Side-chain replacements in a minibinder against 8-oxo-dGTP diphosphatase

The starting design is a 64-residue helical minibinder that lies across several strands of its target, the 8-oxo-dGTP diphosphatase from the Parcubacteria group. All structures and binding outcomes here are computed predictions, and none comes from an experiment.

Target sequence: MTNKLSYIGTKAIICDGDKILITQEPLTFIGGGKWELPGGKLSEGEEQTPLEESLRREIEEELGKNIRVKIENVVDIVRRPWNKPGAQANLVFLATFRCTYISGDITLSDENHAFAWVTKDELKNYEFISGYLPVLENFFEKTK

Starting design: MKKLSPAAQENLREYAKLFVRSEDPEKAEKYKQIWLSILKFAGMPGMAEEMMEELEEEEEEEEQ

The two are predicted to dock like this:
Amino acid sequence: MTNKLSYIGTKAIICDGDKILITQEPLTFIGGGKWELPGGKLSEGEEQTPLEESLRREIEEELGKNIRVKIENVVDIVRRPWNKPGAQANLVFLATFRCTYISGDITLSDENHAFAWVTKDELKNYEFISGYLPVLENFFEKTK
Amino acid sequence: MKKLSPAAQENLREYAKLFVRSEDPEKAEKYKQIWLSILKFAGMPGMAEEMMEELEEEEEEEEQ
């Protein structure tokens, strides 16, 4: 049985000065309202879509049509378990992009309970889904 | 542009095993194209050939 890999996705570290954007899963999810980054799995048919286009779709779906960001480069790859009910995959790989906030308001979808703009020092105030906090800490260390 | 960490590079290597060891050619091609795109956006497109060579050598050793 090959349980290693099934899902591929993108995530964004959206920067505005010394702050980044984090989002919170619905309180009713298995994660219990833990925090993560905007983004998600590639949709069916996106295998040949440019990754930045797929990430822009996820940003629009989760944060609304009014936010504008510049999508830049991949800065990390997250590998973590995928334990959602009904899923046929045990792992997900998430290409994590550095992005820069340009303008616009955030309008959250039903997929998120809340959002926050946070500094490096504020990360300790949030409980993250497994795998995200080390990525964010490494990101802030590299951008000192 | 800074290089990916060793841990992130290892995750890319593990991801490549999805298409190197796949028995499904259509799925393998899809994963390979995504993987190449990730390396491009990481500023490391030259890493692809090196990783593939390492994975092919690893597979040959397992067969012996």
């Amino acid at each position: 049985m090959t349980n290693k890999l099934s899902y591929i996705g993108t995530k964004a570290i959206i920067c505005d000065g010394d702050k980044i954007l984090i989002t919170q899963e619905p309180l009713t999810f298995i994660g219990g309202g833990k925090w993560e980054l905007p983004g998600g799995k590639l949709s069916e048919g996106e295998e040949q879509t440019p990754l930045e286009e797929s990430l822009r779709r996820e940003i629009e779906e989760e944060l609304g049509k009014n936010i504008r960001v510049k999508i830049e480069n991949v800065v990390d790859i997250v590998r973590r378990p995928w334990n959602k009910p009904g899923a046929q995959a045990n792992l997900v790989f998430l290409a994590t992009f550095r992005c820069t906030y340009i303008s616009g308001d955030i309008t959250l979808s039903d997929e998120n309970h809340a959002f926050a703009w946070v500094t490096k020092d504020e990360l300790k105030n949030y409980e993250f889904i497994s795998g995200y906090l080390p990525v964010l800490e490494n990101f802030f260390e590299k951008t000192k | 542009m800074k290089k990916l960490s060793p841990a992130a590079q290892e995750n890319l290597r593990e991801y490549a095993k999805l298409f190197v060891r796949s028995e499904d050619p259509e799925k393998a091609e899809k994963y390979k194209q995504i993987w190449l795109s990730i390396l491009k956006f990481a500023g490391m497109p030259g890493m692809a050939e090196e990783m593939m060579e390492e994975l092919e050598e690893e597979e040959e050793e397992e067969e012996q």

On the binder's first helix, Asn11 hydrogen-bonds to target Arg79 and the backbone of target Ile77. Binder Leu12 rests on that isoleucine, Glu14 forms a salt bridge with the arginine, and Tyr15 covers target Ile8 and Phe93. On the second helix, Tyr31 hydrogen-bonds to the backbone of target Ser6, while binder Ile34, Ile38, Phe41 and Ala42 meet a largely nonpolar surface that includes target Ile8, Leu51, Val74, Ala95 and Phe97. The binder's N-terminal loop reaches target Asn73, Val74, Val75 and Lys142.

Each round makes replacements in the incumbent, the best binder so far, and is judged against it.

Round 1. The replacements p.Asn11Trp/p.Lys30His/p.Tyr31Gln bring a large predicted loss. The variant has no reliable placement, so only its former contacts can guide us. Tryptophan removes the small amide that bonded to target Ile77 and Arg79, histidine replaces a lysine lying against target Glu47, and glutamine removes a ring from target Ile8. Any of these could contribute, and the starting design stays.

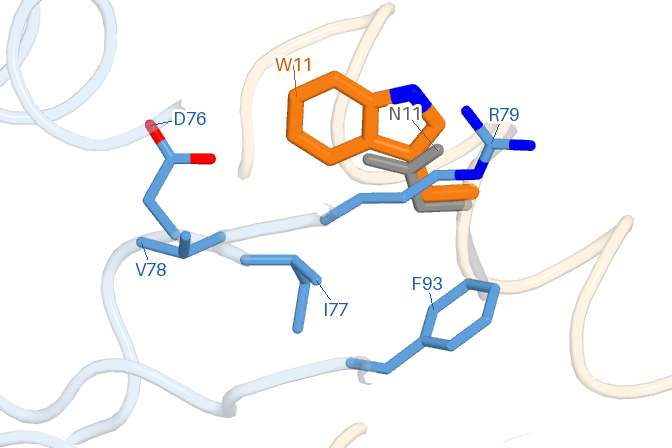
Binder p.Asn11Trp near target Ile77, Arg79 and Phe93, with the old side chain gray, the new one orange and target residues blue. Here and below, any dashes link polar atoms that lie close in one sampled model; the discussion ignores those that don't recur across predictions.

Round 2. With p.Leu12His/p.Leu18Phe/p.Ser37Pro, predicted binding is much weaker. The original residues touched target Ile77, Leu5 and Leu51, respectively, and the new contacts are uncertain. Proline may disrupt the second helix, and polar histidine may suit the target's isoleucine poorly, but their effects cannot be separated.

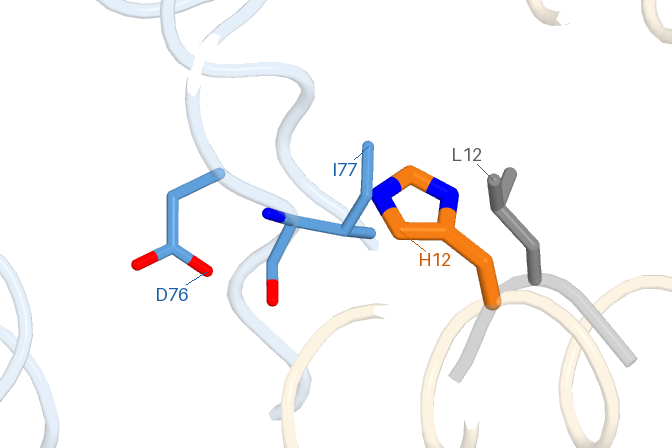
Binder p.Leu12His, overlaid on the earlier design's pose, beside target Asp76 and Ile77.

Round 3. The single replacement p.Met1Leu leaves predicted binding about the same. Leucine lies against target Asn73 as methionine did. Elsewhere, binder Tyr31 loses its bond to target Ser6 and meets target Tyr7, while binder Ile38 picks up target Ile8. The replacement is not kept.

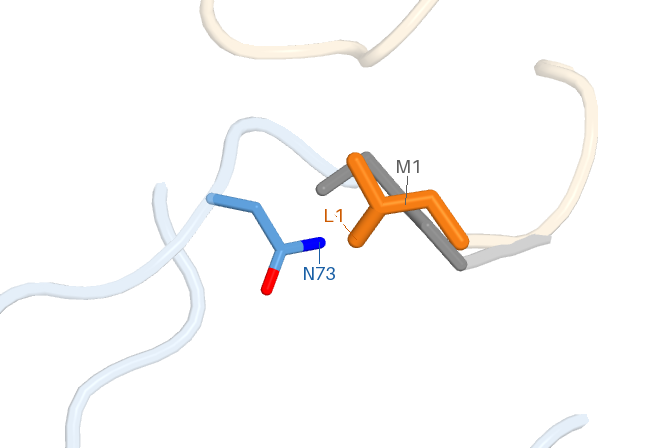
Binder p.Met1Leu beside target Asn73.

Round 4. After p.Lys3Leu, the design is about as likely to bind as before, by the model. Either side chain only grazes target Lys142, which suggests that the charge here matters little. Binder Asn11 also loses its hydrogen bond to target Arg79 without evident cost. The incumbent stands.

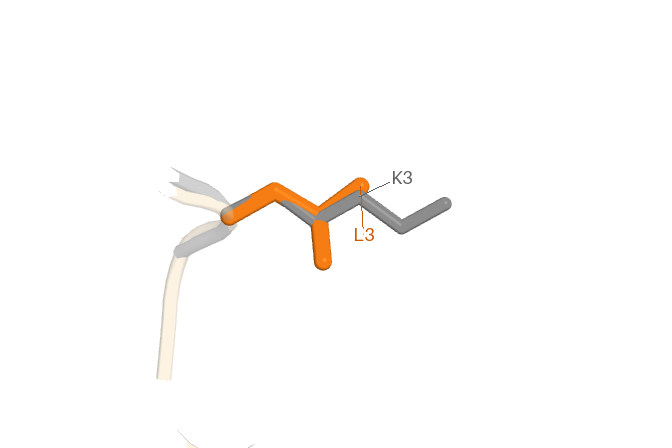
Binder p.Lys3Leu, with no target residue near enough to draw.

Round 5. Combining p.Met1Leu/p.Tyr15Leu/p.Phe41Asn yields a predicted gain, and this variant becomes the incumbent. Binder Leu1 still touches target Asn73, and binder Leu15 covers target Ile8 and Phe93 with less bulk than tyrosine. Binder Asn41 gives up target Leu51 and Glu52 but retains target Val74 and Phe97, including the backbone-to-backbone hydrogen bond with the valine. Since p.Met1Leu alone was neutral, the benefit probably comes from position 15, position 41 or both, though the contacts do not show why.

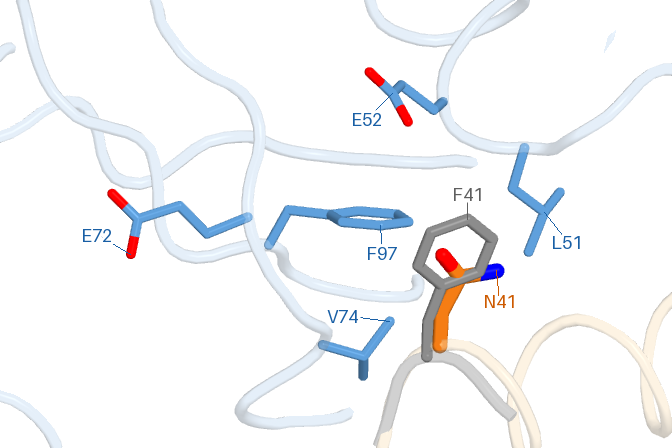
Binder p.Phe41Asn among target Leu51, Glu52, Val74 and Phe97.

Round 6. A large predicted loss follows p.Leu12Pro. Leucine had rested on target Ile77, and the variant finds no dependable binding position. Proline lacks the backbone amide hydrogen that a helix uses, so it may distort the first helix as well as remove a nonpolar contact.

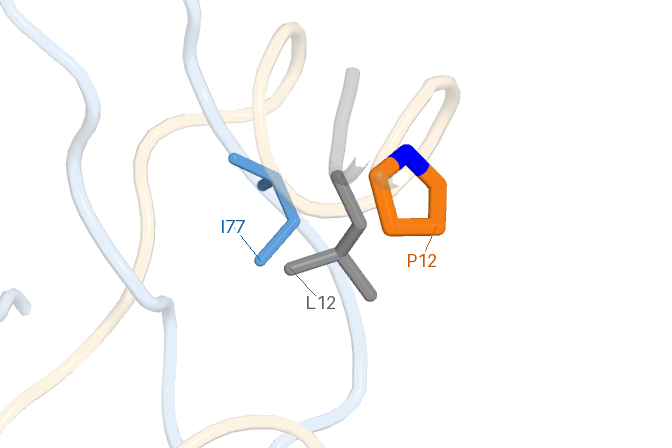
Binder p.Leu12Pro, superimposed on the earlier design's pose, next to target Ile77.

Round 7. The set p.Leu1Tyr/p.Lys2Asn/p.Leu15Phe weakens predicted binding. Binder positions 1 and 2 let go of target Asn73 and Lys142, and binder Leu4 leaves target Val74. Phenylalanine at position 15 meets target Ile8 and Phe93 just as leucine did. A looser N-terminal loop is a plausible cause, although the return of a bulky ring may also count.

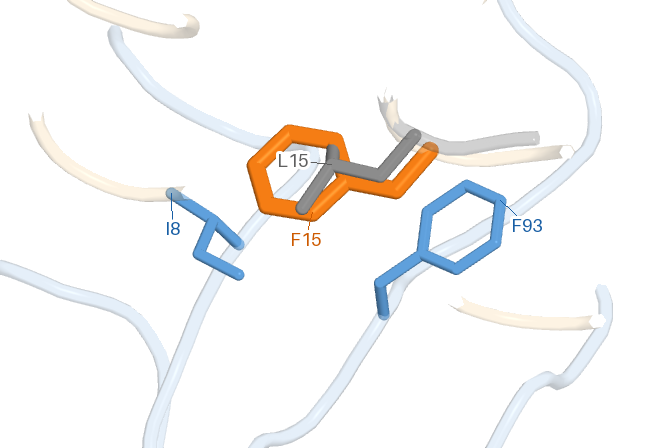
Binder p.Leu15Phe with target Ile8 and Phe93.

Round 8. For p.Leu1Met/p.Lys2Gln/p.Glu23Gln, the prediction is essentially unchanged. Binder Met1 keeps the contact with target Asn73, and binder Gln2 leans on target Lys142 in place of bonding to its backbone. Position 23 has no lasting contact before or after, and binder Leu18 loses target Phe93. The hydrogen bond from position 2 thus looks dispensable, and the incumbent stays.

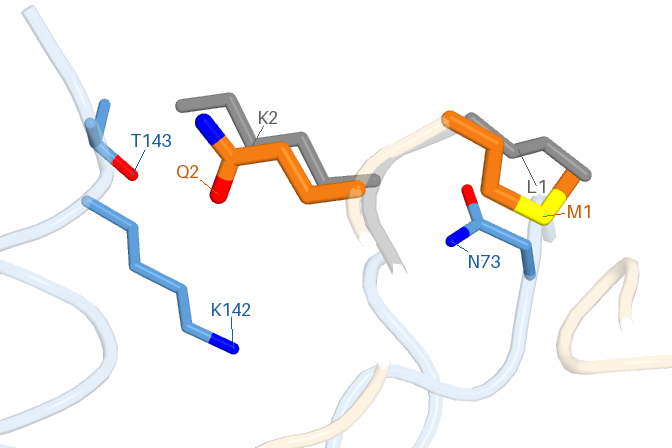
Binder p.Leu1Met/p.Lys2Gln near target Asn73, Lys142 and Thr143.

Round 9. Carrying p.Leu4Phe/p.Leu15Met/p.Arg21Met, the design is less likely to bind, by the model. Binder Phe4 adds target Asp76 to its neighbours, Met15 keeps target Ile8 and Phe93, and Met21 just brushes target Met1. Binder Asn41 gains a hydrogen bond to target Glu52 and the second helix makes some new nonpolar contacts, but binder Leu1, Ile34 and Ser37 lose target Asn73, Leu42 and Leu51, respectively. The new contacts may come at the price of a poorer overall fit.

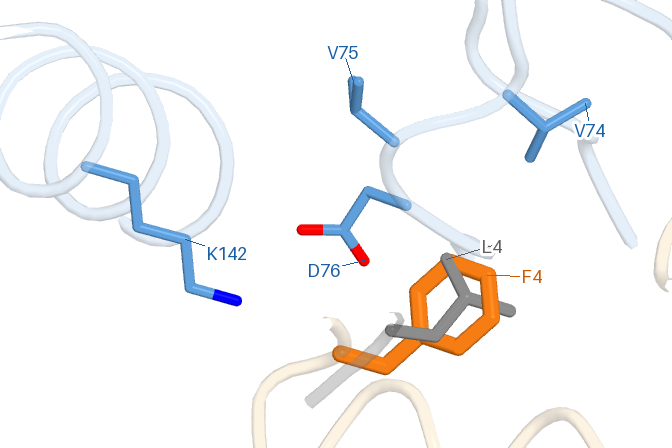
Binder p.Leu4Phe beside target Val74, Val75, Asp76 and Lys142.

Round 10. With p.Leu4Tyr/p.Glu14Asp/p.Ile38Gln, predicted binding falls sharply. No trustworthy arrangement of the complex emerges. Previously, binder Leu4 lay on target Val74 and Val75, Glu14 on target Phe93, and Ile38 on target Leu51 and Ala95. Burying glutamine's polar amide in that last patch is probably costly, though the larger tyrosine and shorter aspartate may share the blame.

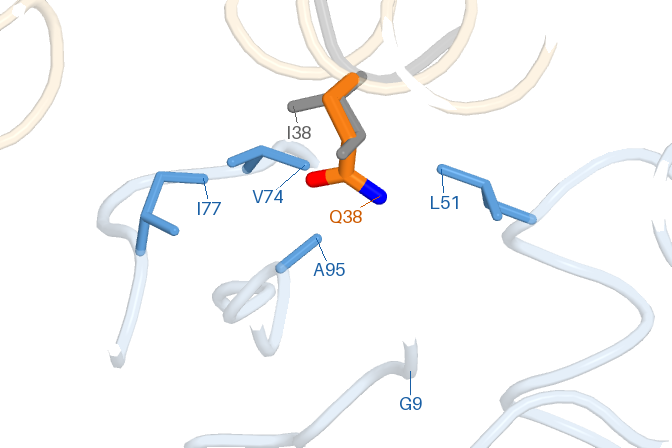
Binder p.Ile38Gln, overlaid on the earlier design's pose, among target Leu51, Val74, Ile77 and Ala95.

Round 11. On its own, p.Tyr31Phe makes no appreciable difference to predicted binding. Removing the hydroxyl removes the hydrogen bond to the backbone of target Ser6, while the ring stays on target Ile8. As in round 3, that bond appears optional. The incumbent keeps its tyrosine.

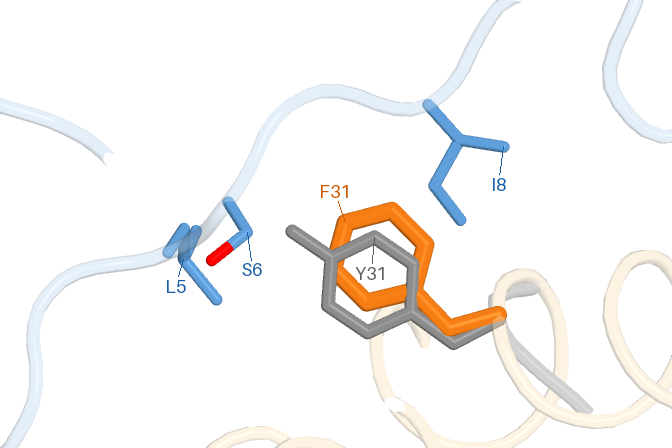
Binder p.Tyr31Phe near target Leu5, Ser6 and Ile8.

Round 12. The replacement p.Ala42Gln makes the design far less likely to bind, by the model. Alanine sat against target Val74, and the glutamine variant cannot be placed with confidence. Here the loss belongs to one replacement, and the likely reason is that a long polar side chain does not fit where a methyl group did.

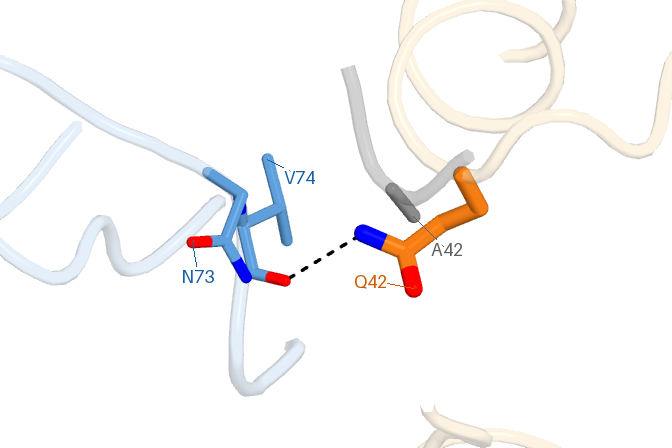
Binder p.Ala42Gln beside target Asn73 and Val74.

Round 13. Together, p.Leu15His/p.Lys27Leu/p.Tyr31Leu cause a large predicted loss. The new contacts are unresolved. Binder Lys27 had only skimmed target Leu5, whereas binder Leu15 and Tyr31 both covered target Ile8. Making one of that pair polar while taking the ring from the other plausibly spoils the packing there.

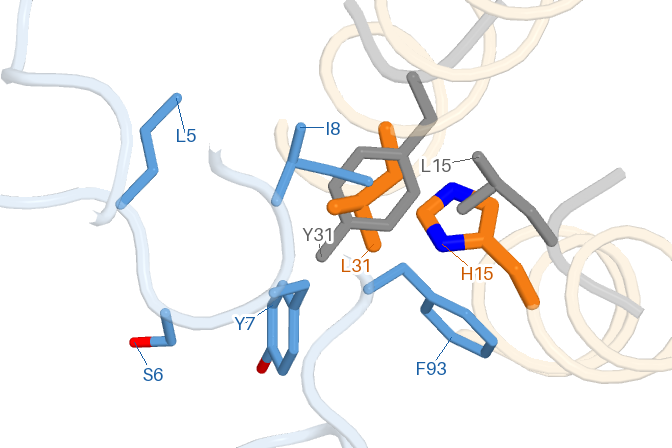
Binder p.Leu15His/p.Tyr31Leu with target Leu5, Ser6, Ile8 and Phe93.

Round 14. Under p.Leu4Phe/p.Lys30Arg/p.Ile38Phe, predicted binding is far weaker. The replaced residues had met target Val74 and Val75, Glu47, and Leu51 and Ala95, respectively, and no convincing pose remains. Binder Phe4 still allowed a pose in round 9, and arginine preserves lysine's charge. Suspicion therefore falls on a rigid ring crowding position 38, though that change is not tested alone.

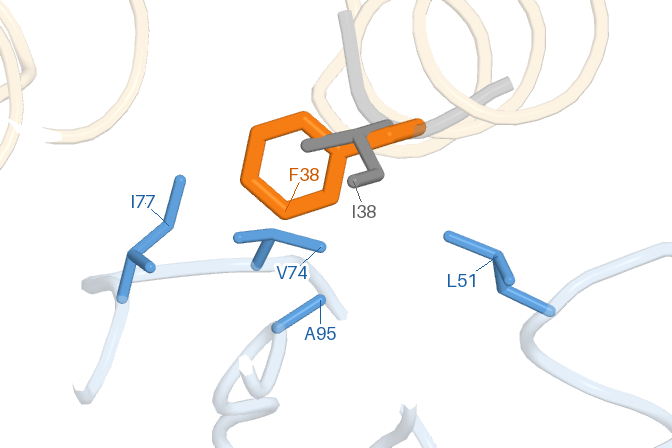
Binder p.Ile38Phe among target Leu51, Val74, Ile77 and Ala95.

Round 15. The replacement p.Leu55Ala produces a predicted gain and joins the incumbent. This position lies on the third helix, where neither residue holds a contact with the target. Elsewhere, binder Asn11 now reaches target Phe93, and binder Tyr31 reaches target Leu5. The smaller side chain may let the helices settle differently, but no direct contact explains the result.

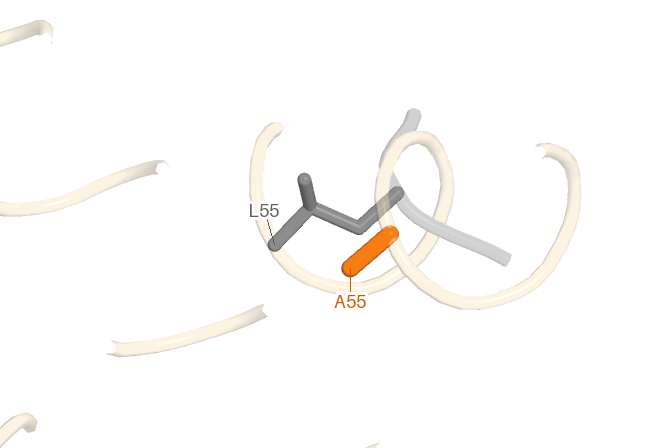
Binder p.Leu55Ala, with no target residue within drawing range.

Round 16. Reversing a charge with p.Glu23Arg gives neither a predicted gain nor a loss. The loop glutamate made only a glancing contact with target Met1, and arginine finds no steady partner. This peripheral site seems indifferent to charge, and the glutamate is retained.

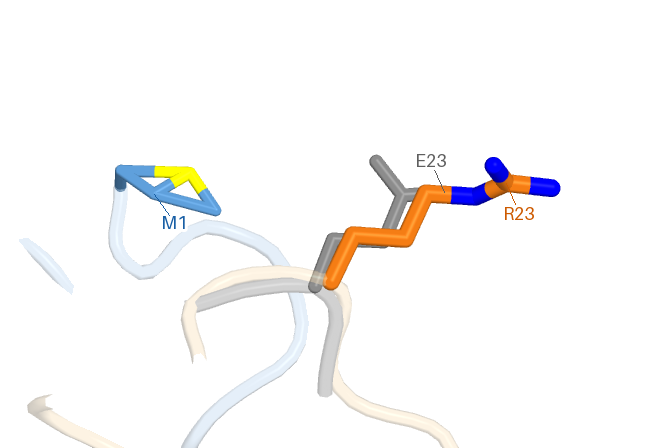
Binder p.Glu23Arg near target Met1.

Round 17. The combination p.Asn11Tyr/p.Glu14Lys/p.Tyr31Trp greatly weakens predicted binding. Binder Tyr11 still lies against target Ile77, Arg79 and Phe93 but makes none of asparagine's hydrogen bonds. Binder Lys14 leaves target Phe93 and scarcely reaches target Asn3 and Leu91. Binder Trp31 adds target Tyr7 but loses the bond to target Ser6. Since that bond was dispensable earlier, likelier causes are the lost bonding at position 11 and a positive charge near target Arg79, although tryptophan's bulk cannot be excluded.

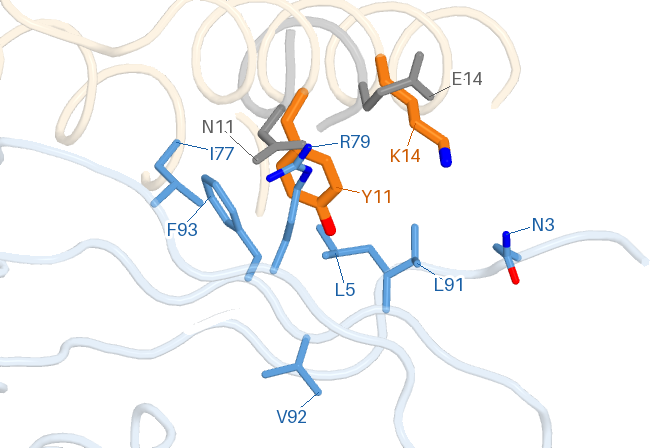
Binder p.Asn11Tyr/p.Glu14Lys with target Asn3, Ile77, Arg79, Leu91 and Phe93.

Round 18. With p.Ser5Asn/p.Lys27Met/p.Ile38Met, predicted binding is stronger, and the variant becomes the incumbent. Binder Asn5, like the serine before it, makes only faint contacts. Binder Met27 keeps target Leu5 and extends along target Asn3 and Lys4. Binder Met38 keeps target Ala95 and trades target Leu51 for Ile8 and Ile77. Binder Glu14 and Leu18 also gain target Arg79 and Leu5, while binder Ile34 loses target Leu42. Flexible, uncharged methionine may follow both surfaces better, but no single replacement can claim the gain.

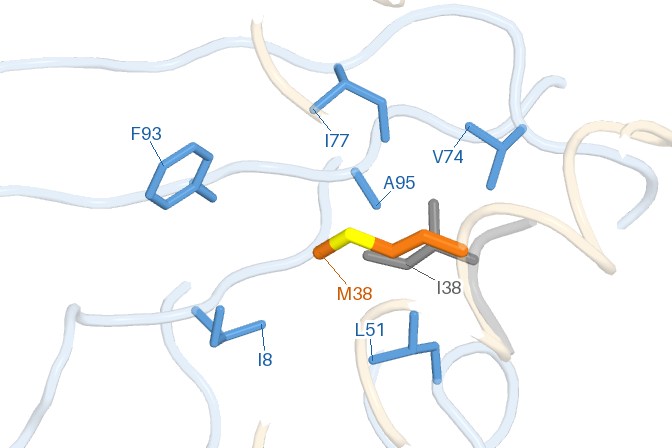
Binder p.Ile38Met among target Ile8, Leu51, Ile77 and Ala95.

The best design overall is the incumbent from round 18, a large predicted gain over the start. It carries p.Met1Leu/p.Ser5Asn/p.Tyr15Leu/p.Lys27Met/p.Ile38Met/p.Phe41Asn/p.Leu55Ala.

Final design: LKKLNPAAQENLRELAKLFVRSEDPEMAEKYKQIWLSMLKNAGMPGMAEEMMEEAEEEEEEEEQ

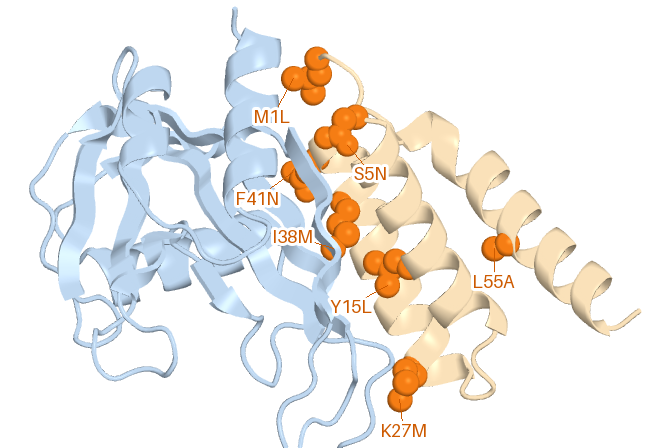
The final complex, with the target pale blue, the binder pale orange and side chains that differ from the start as orange spheres.

Against this target, the predictions favor a binder that covers the nonpolar strand residues Ile8, Val74, Ile77, Phe93 and Ala95 without crowding them. On the binder, that means leucine at 12 and 15, methionine or isoleucine at 38, a small alanine at 42, and tyrosine or phenylalanine at 31. Asparagine suits position 11, where it bonds to the backbone of target Ile77, and glutamate suits 14, beside target Arg79. Asparagine at 41 and methionine at 27 accompany predicted gains, though only in combinations, while alanine at 55 helps from outside the interface.

The predictions disfavor proline in the contacting helices and glutamine at 42. With less certainty, because the replacements came in groups, they also disfavor aromatic rings at 4, 11 and 38, polar side chains at 12, 15 and 38, and lysine at 14. Binder positions 3 and 23 tolerate the changes tried but offer no predicted gain.